The target is Ubiquitin-fold modifier-conjugating enzyme 1, from Ecdysozoa.

Target sequence: MDDATKSSLKAIPLCKTKASPRDGDLWIERLKEEYEAIIAAVQNNKDCDRDWFQLESNERGTKWFGKCWYFHNMVKYEFDVEFDIPITYPVTAPEIALPELDGKTAKMYRGGKICLSEHFKPLWARNTPKFGIAHAFALGLGPWMAVEIPDLIEKGLIQPKA

Starting minibinder sequence: RLRLEDRGITATLRRRRVGDDRTIRFEFTRDGYLEFVEVRRERGRIIVSVSAANREALMILLLRALDEAFQ

Predicted complex (target, then binder):
Amino acid sequence: MDDATKSSLKAIPLCKTKASPRDGDLWIERLKEEYEAIIAAVQNNKDCDRDWFQLESNERGTKWFGKCWYFHNMVKYEFDVEFDIPITYPVTAPEIALPELDGKTAKMYRGGKICLSEHFKPLWARNTPKFGIAHAFALGLGPWMAVEIPDLIEKGLIQPKA
Amino acid sequence: RLRLEDRGITATLRRRRVGDDRTIRFEFTRDGYLEFVEVRRERGRIIVSVSAANREALMILLLRALDEAFQ
């Protein structure tokens, strides 16, 4: 884990409530924790001039969507990002998707769901229920984009948005 | 009104409720800048907006706004 990732992770509050969407009021408590962590992460990213993702949810907090950005040689690339909260959350991490990239890299499952390193799931499991959506972005999506997006640019498979 | 006395901040609460729709917004002025936290629950969406200022005060107000939005 590089120093930038460690620093970003330290800025993100840990969650504490172990709840999935089926857990009634406990899910509402978990959802508040998720929003707190996401906003703290976004604010820290802005403080470092690296505002690289923004997220919204449906009313139940079960469907999430937003934008993410990657900066490559002073150029900003933008992608839609989406994911659902799995039934076994937070034991199971969400499967983050970048639908616009579907089929463009081997490090991706059907529907644009990113394929994370073999180290991600053990790390997530070891920190359940303390890791949440913001942690999945910082530890999963961020590092994935740092490897895959430059390769896609070099191959001419994506263009910056106007 | 909400006071954050250990920060010297008095925040103005603005709220709107129409049916199940909710908007909870705290505002305050600091060093001439308007600062805010807003949670909107409407049209099947939850939208959270914050200014890029005093993070501790904003997080306290955010938790309060989330609590009200989910009542």

Every structure and outcome here reflects a computed view of the interface, and none comes from an experiment.

The first binder mutant, Ile46Lys, is predicted to associate with the target less readily than the starting design, which serves as the baseline. The mutation puts a flexible, charged side chain in place of a branched hydrophobic one on the fourth strand. Neither design docks reliably, so contacts cannot explain the difference.

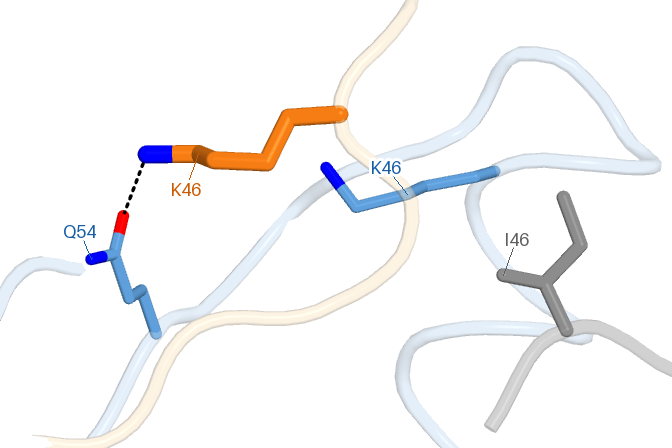
Ile46Lys near target Lys46 and Gln54, with the old binder laid onto the new pose; the old side chain is gray, the new one orange and target residues blue. Here and below, any dashes link polar atoms that lie close in one sampled model; the text counts only contacts that most of the models share.

In the Phe26Tyr mutant, predicted recognition of the target is about equal to that of the baseline. Adding a hydroxyl to this second-strand ring leaves the binder without a defined placement, and the starting sequence stays.

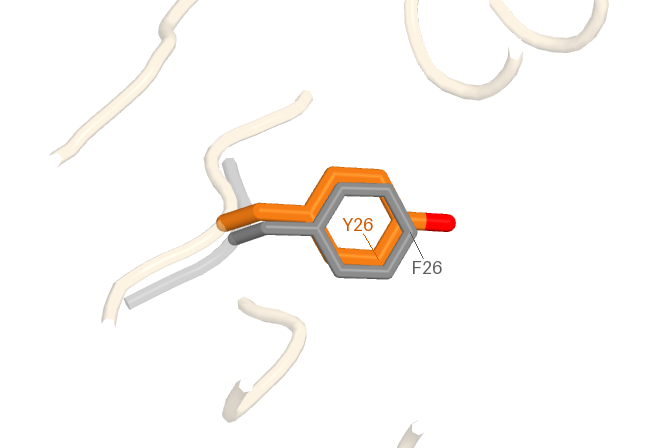
Phe26Tyr, with no target residue close enough to draw.

With Arg45Lys and Ile46Ser, the modelled association seems to deteriorate. The pair keeps a positive charge on the fourth strand but makes its neighbor small and polar. There is still no dependable complex to inspect, and neither mutation is kept.

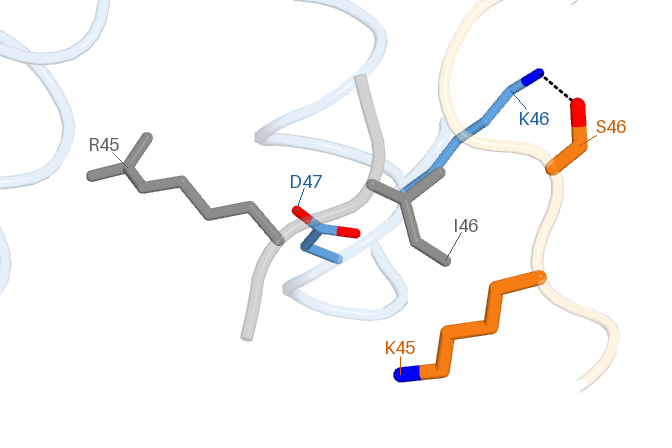
Ile46Ser and Arg45Lys near target Lys46 and Asp47, with the old binder laid onto the new pose.

The expected effect of Ile46Val with Leu63Arg on affinity is strongly beneficial. A well-defined complex appears, in which binder Val46 rests against target Tyr35 and Glu59 and shares a backbone hydrogen bond with target Ser57. On the binder's helix, Arg63 forms salt bridges with target Glu29 and Glu36, although it also lies against the like-charged Lys32. Arginine plausibly suits this acidic patch better than leucine, but this mutant does not separate the two changes. Both enter the baseline.

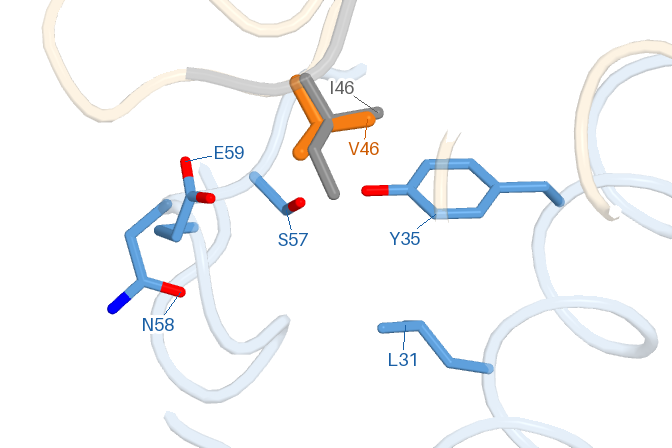
Ile46Val with target Leu31, Tyr35, Ser57, Asn58 and Glu59.

The Phe70Leu mutant is predicted to associate about as readily as the baseline. Near the end of the binder's helix, Phe70 meets target Ile28, Leu31 and Tyr35; leucine keeps the latter two and trades Ile28 for Lys32. Binder Val46 loses touch with target Glu59. Either hydrophobic side chain appears adequate, and phenylalanine stays.

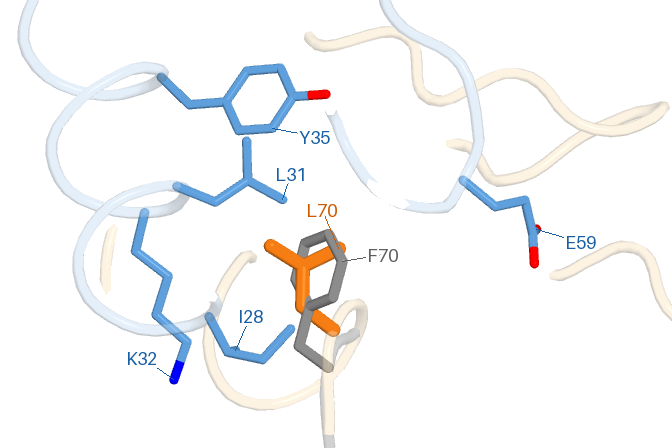
Phe70Leu with target Ile28, Leu31, Lys32, Tyr35 and Glu59.

In the Leu66Arg mutant, computed recognition is far poorer than in the baseline. Leu66 on the binder's helix lies against target Lys32 and Tyr35, whereas the mutant has no reliable placement. Arginine probably spoils this nonpolar contact while bringing a positive charge up to the lysine. Leucine is retained.

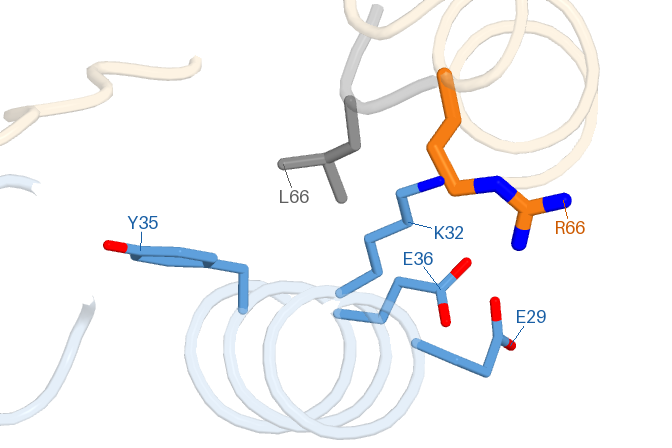
Leu66Arg laid onto the earlier pose, with target Glu29, Lys32, Tyr35 and Glu36.

With Ser51Pro and Leu62Phe, the predicted association deteriorates sharply. In the baseline, the backbone of binder Ser51 hydrogen-bonds to target Gln43, and helical Leu62 fits against target Glu36 and Ile39. The mutant no longer docks convincingly. Proline may distort the fourth strand, or the larger ring may crowd the target's helix; both mutations are dropped.

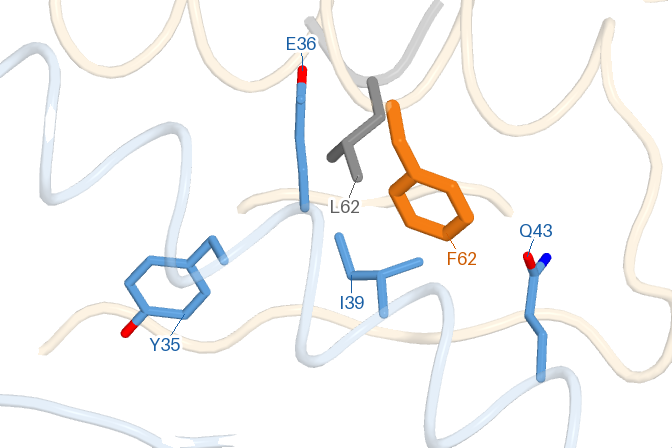
Leu62Phe with target Tyr35, Glu36, Ile39 and Gln43.

For Ala52Ser, essentially no effect on affinity is expected. This binder loop residue only grazes target Gln43 with either side chain, so the hydroxyl seems to have little to do. Binder Arg63 loses its packing against target Glu36, though not the salt bridge. The baseline is unchanged.

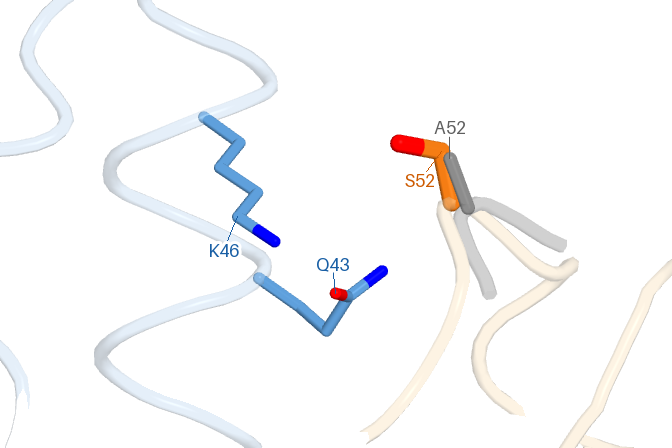
Ala52Ser with target Gln43 and Lys46.

The mutant carrying Ala53Leu and Arg63Lys is predicted to associate less readily than the baseline. In the binder's loop, Leu53 gives up alanine's faint contact with target Gln43. Binder Lys63 merely brushes target Glu36, where arginine bridges both Glu29 and Glu36. This suggests that arginine's reach and broad guanidinium group matter beyond charge alone, although the loop change may contribute. Neither is carried forward.

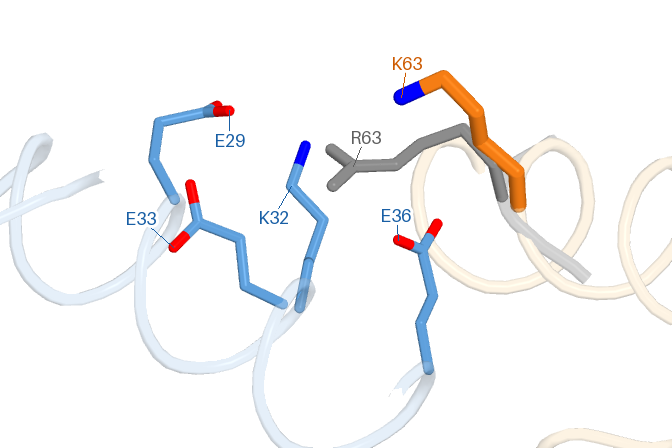
Arg63Lys with target Glu29, Lys32, Glu33 and Glu36.

In the Arg41Phe mutant, modelled recognition is improved over the baseline. This third-strand position exchanges a salt bridge with target Glu59 for packing against the same residue. Meanwhile, binder Gly44 loses its backbone hydrogen bond to that glutamate, and binder Phe70 leaves target Ile28. These contacts do not readily explain the gain. Phe41 joins the baseline.

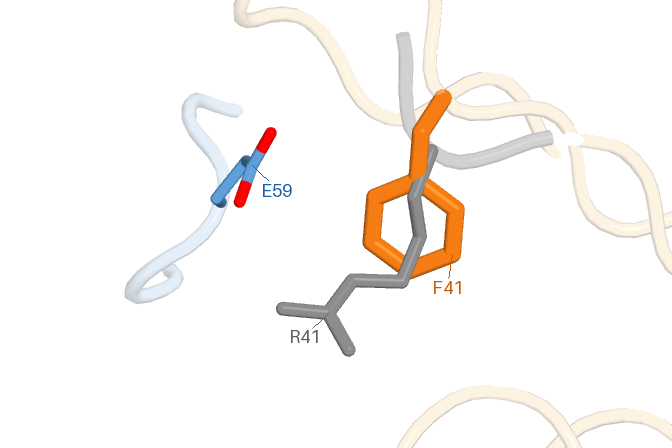
Arg41Phe beside target Glu59.

With Val48Trp, the computed association seems to hold. From the fourth strand, tryptophan keeps valine's contacts with target Tyr35 and Ile39, reaches Val42 and Gln54, and hydrogen-bonds to the backbone of Leu55. Binder Gly44 regains its bond to target Glu59, and binder Phe70 meets target Lys32. However, binder Val50 loses its packing with target Ile39, and binder Ser51 its bond to target Gln43. Gains and losses may cancel, and valine stays.

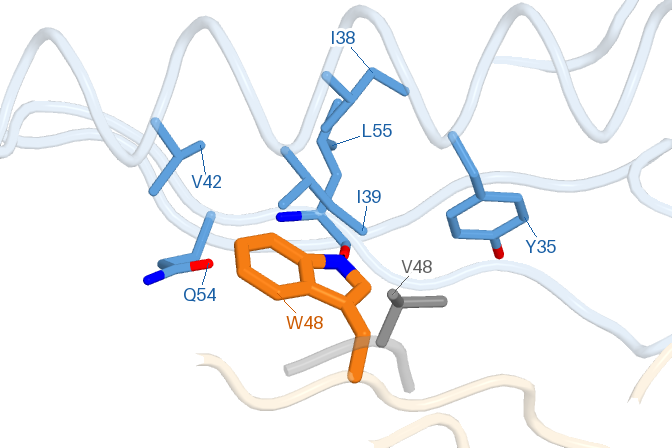
Val48Trp with target Tyr35, Ile38, Ile39, Val42, Gln54 and Leu55.

The expected effect of Phe41Asn with Ile47Lys on affinity is severely detrimental. Binder Phe41 and Ile47 lie against target Glu59 and Glu56, respectively, and the polar replacements leave no trustworthy complex. A nearby glutamate evidently does not guarantee that lysine will help. Lost packing or less stable strands could be responsible, and the pair is discarded.

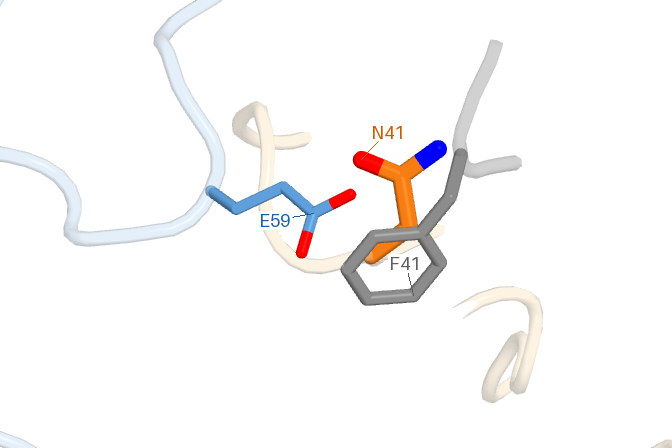
Phe41Asn laid onto the earlier pose, beside target Glu59.

The mutant combining Gly44His and Ile47Arg is predicted to associate far less readily than the baseline. Binder Gly44 sits in a loop skimming target Ser57, Asn58 and Glu59, while binder Ile47 contacts target Glu56; the mutant's placement is uncertain. Histidine may strain a turn suited to glycine, or a charge at position 47 may be the problem shared with the previous mutant. The baseline stands.

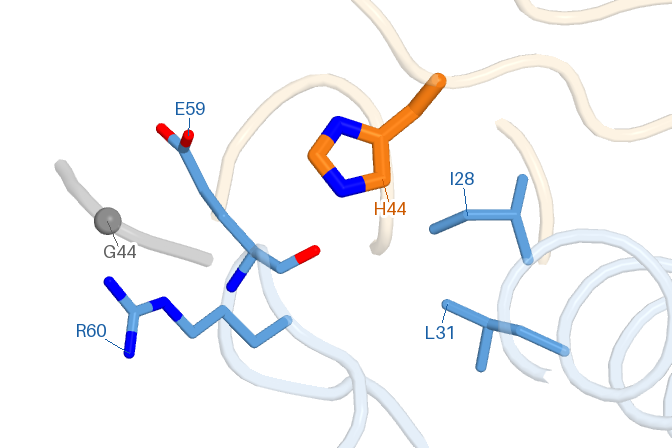
Gly44His laid onto the earlier pose, with target Ile28, Leu31, Glu59 and Arg60.

In the Ser51Asp mutant, predicted recognition is better than in the baseline. At the end of the fourth strand, aspartate gives up the backbone hydrogen bond to target Gln43 and makes no lasting contact of its own. Binder Leu58 now lies against that glutamine, and binder Gly44 recovers its backbone bond to target Glu59. The benefit may therefore be indirect, through a small shift in seating. Asp51 is carried forward.

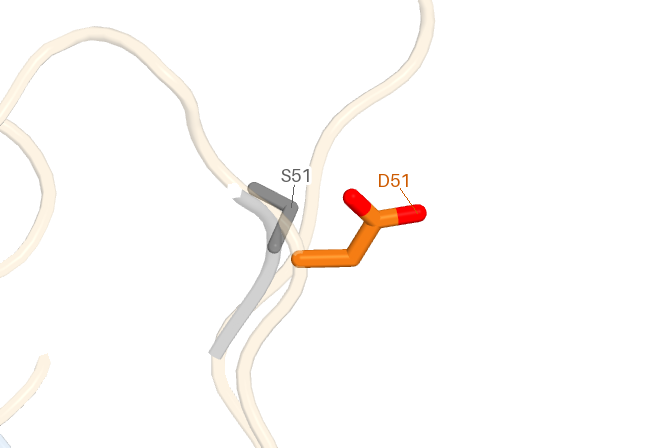
Ser51Asp, with no target residue near enough to show.

With Arg45Tyr and Val48Arg, the modelled association deteriorates greatly. Binder Arg45 lies against target Glu56 and Phe65 and forms a salt bridge with the glutamate, while binder Val48 covers target Tyr35 and Ile39. The mutant loses its defined position. Tyrosine cannot supply the salt bridge, and arginine would put a charge on a hydrophobic patch, so either could be at fault. Both are set aside.

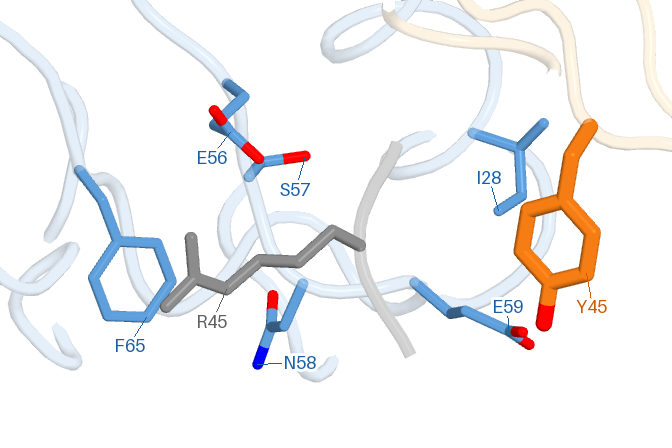
Arg45Tyr laid onto the earlier pose, with target Ile28, Glu56, Ser57, Asn58, Glu59 and Phe65.

For Val46Ile, little effect on affinity is expected. Isoleucine preserves valine's packing with target Tyr35 and Glu59 and the backbone bond to Ser57. Its backbone also bonds to target Tyr35, and binder Phe70 picks up target Lys32. Since restoring the starting residue is tolerated here, Leu63Arg probably supplies most of the earlier paired gain. Valine remains in the baseline.

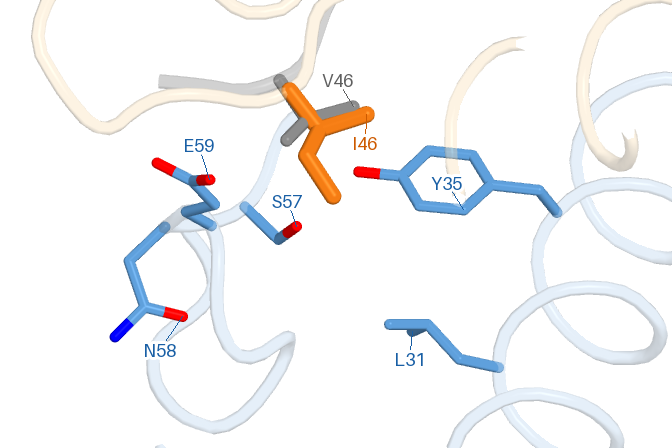
Val46Ile with target Leu31, Tyr35, Ser57, Asn58 and Glu59.

The Phe41Ile mutant is predicted to associate about as readily as the baseline. Both side chains lean on target Glu59 from the third strand, suggesting that a nonpolar surface suffices without an aromatic ring. Phenylalanine is kept.

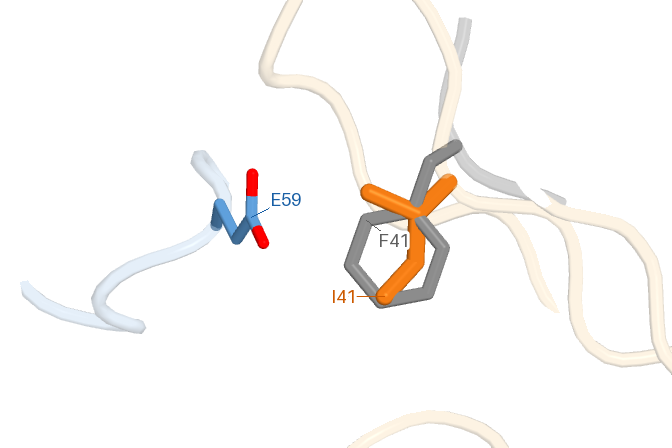
Phe41Ile beside target Glu59.

In the mutant with Arg7Leu and Ala52Val, computed recognition is improved over the baseline. Both positions are in binder loops: residue 7 has no persistent target contact before or after, and Val52 loses alanine's light touch on target Gln43. Binder Val46 gains a backbone hydrogen bond to target Tyr35, while binder Arg63 loses packing with target Glu36. The contacts offer no clear explanation, and both mutations are kept.

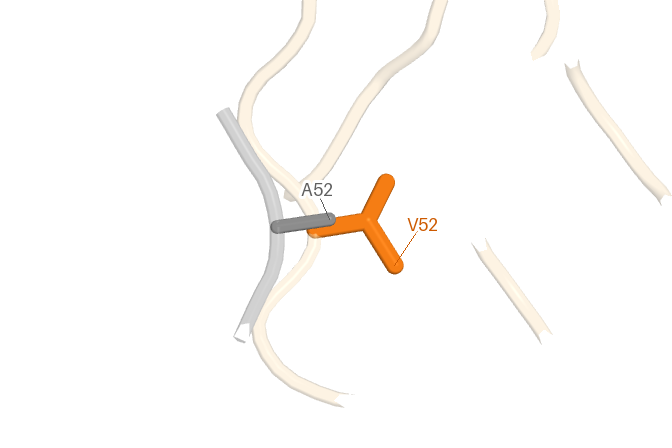
Ala52Val, with no target residue within drawing range.

This last mutant is the best design overall and is predicted to bind far better than the start. It carries Arg7Leu, Arg41Phe, Ile46Val, Ser51Asp, Ala52Val and Leu63Arg.

Final sequence: RLRLEDLGITATLRRRRVGDDRTIRFEFTRDGYLEFVEVRFERGRVIVSVDVANREALMILLRRALDEAFQ

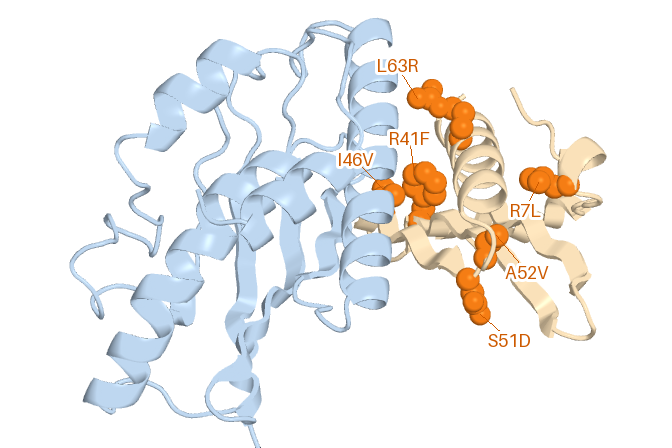
The whole final complex, with the target pale blue, the binder pale orange and side chains that differ from the start as orange spheres.

The predictions favor a binder that covers the target's helical face around Tyr35 and Ile39 with hydrophobic side chains. Binder Val46, Val48 and Val50 supply these from the fourth strand, and Leu62 and Leu66 from the helix, with Phe70 reaching target Leu31. The backbone of binder residue 46 also pairs with target Ser57. The binder tolerates isoleucine at 46, tryptophan at 48 and leucine at 70, without a clear gain.

Around this core, the favored design places complementary charges: binder Arg63 at target Glu29 and Glu36, and binder Arg45, Arg22, Arg55 and Asp67 at target Glu56, Glu59, Asp47 and Lys32, respectively. Yet binder position 41 does better with a nonpolar side chain despite facing a glutamate. Asp51 and the Leu7 and Val52 pair also help the binder, apparently indirectly.

The predictions disfavor arginine at binder position 66. They also caution against positive charges at 47 and 48, lysine at 63, asparagine at 41, histidine at 44, tyrosine at 45, proline at 51 and phenylalanine at 62, though each of these is seen only alongside a second mutation.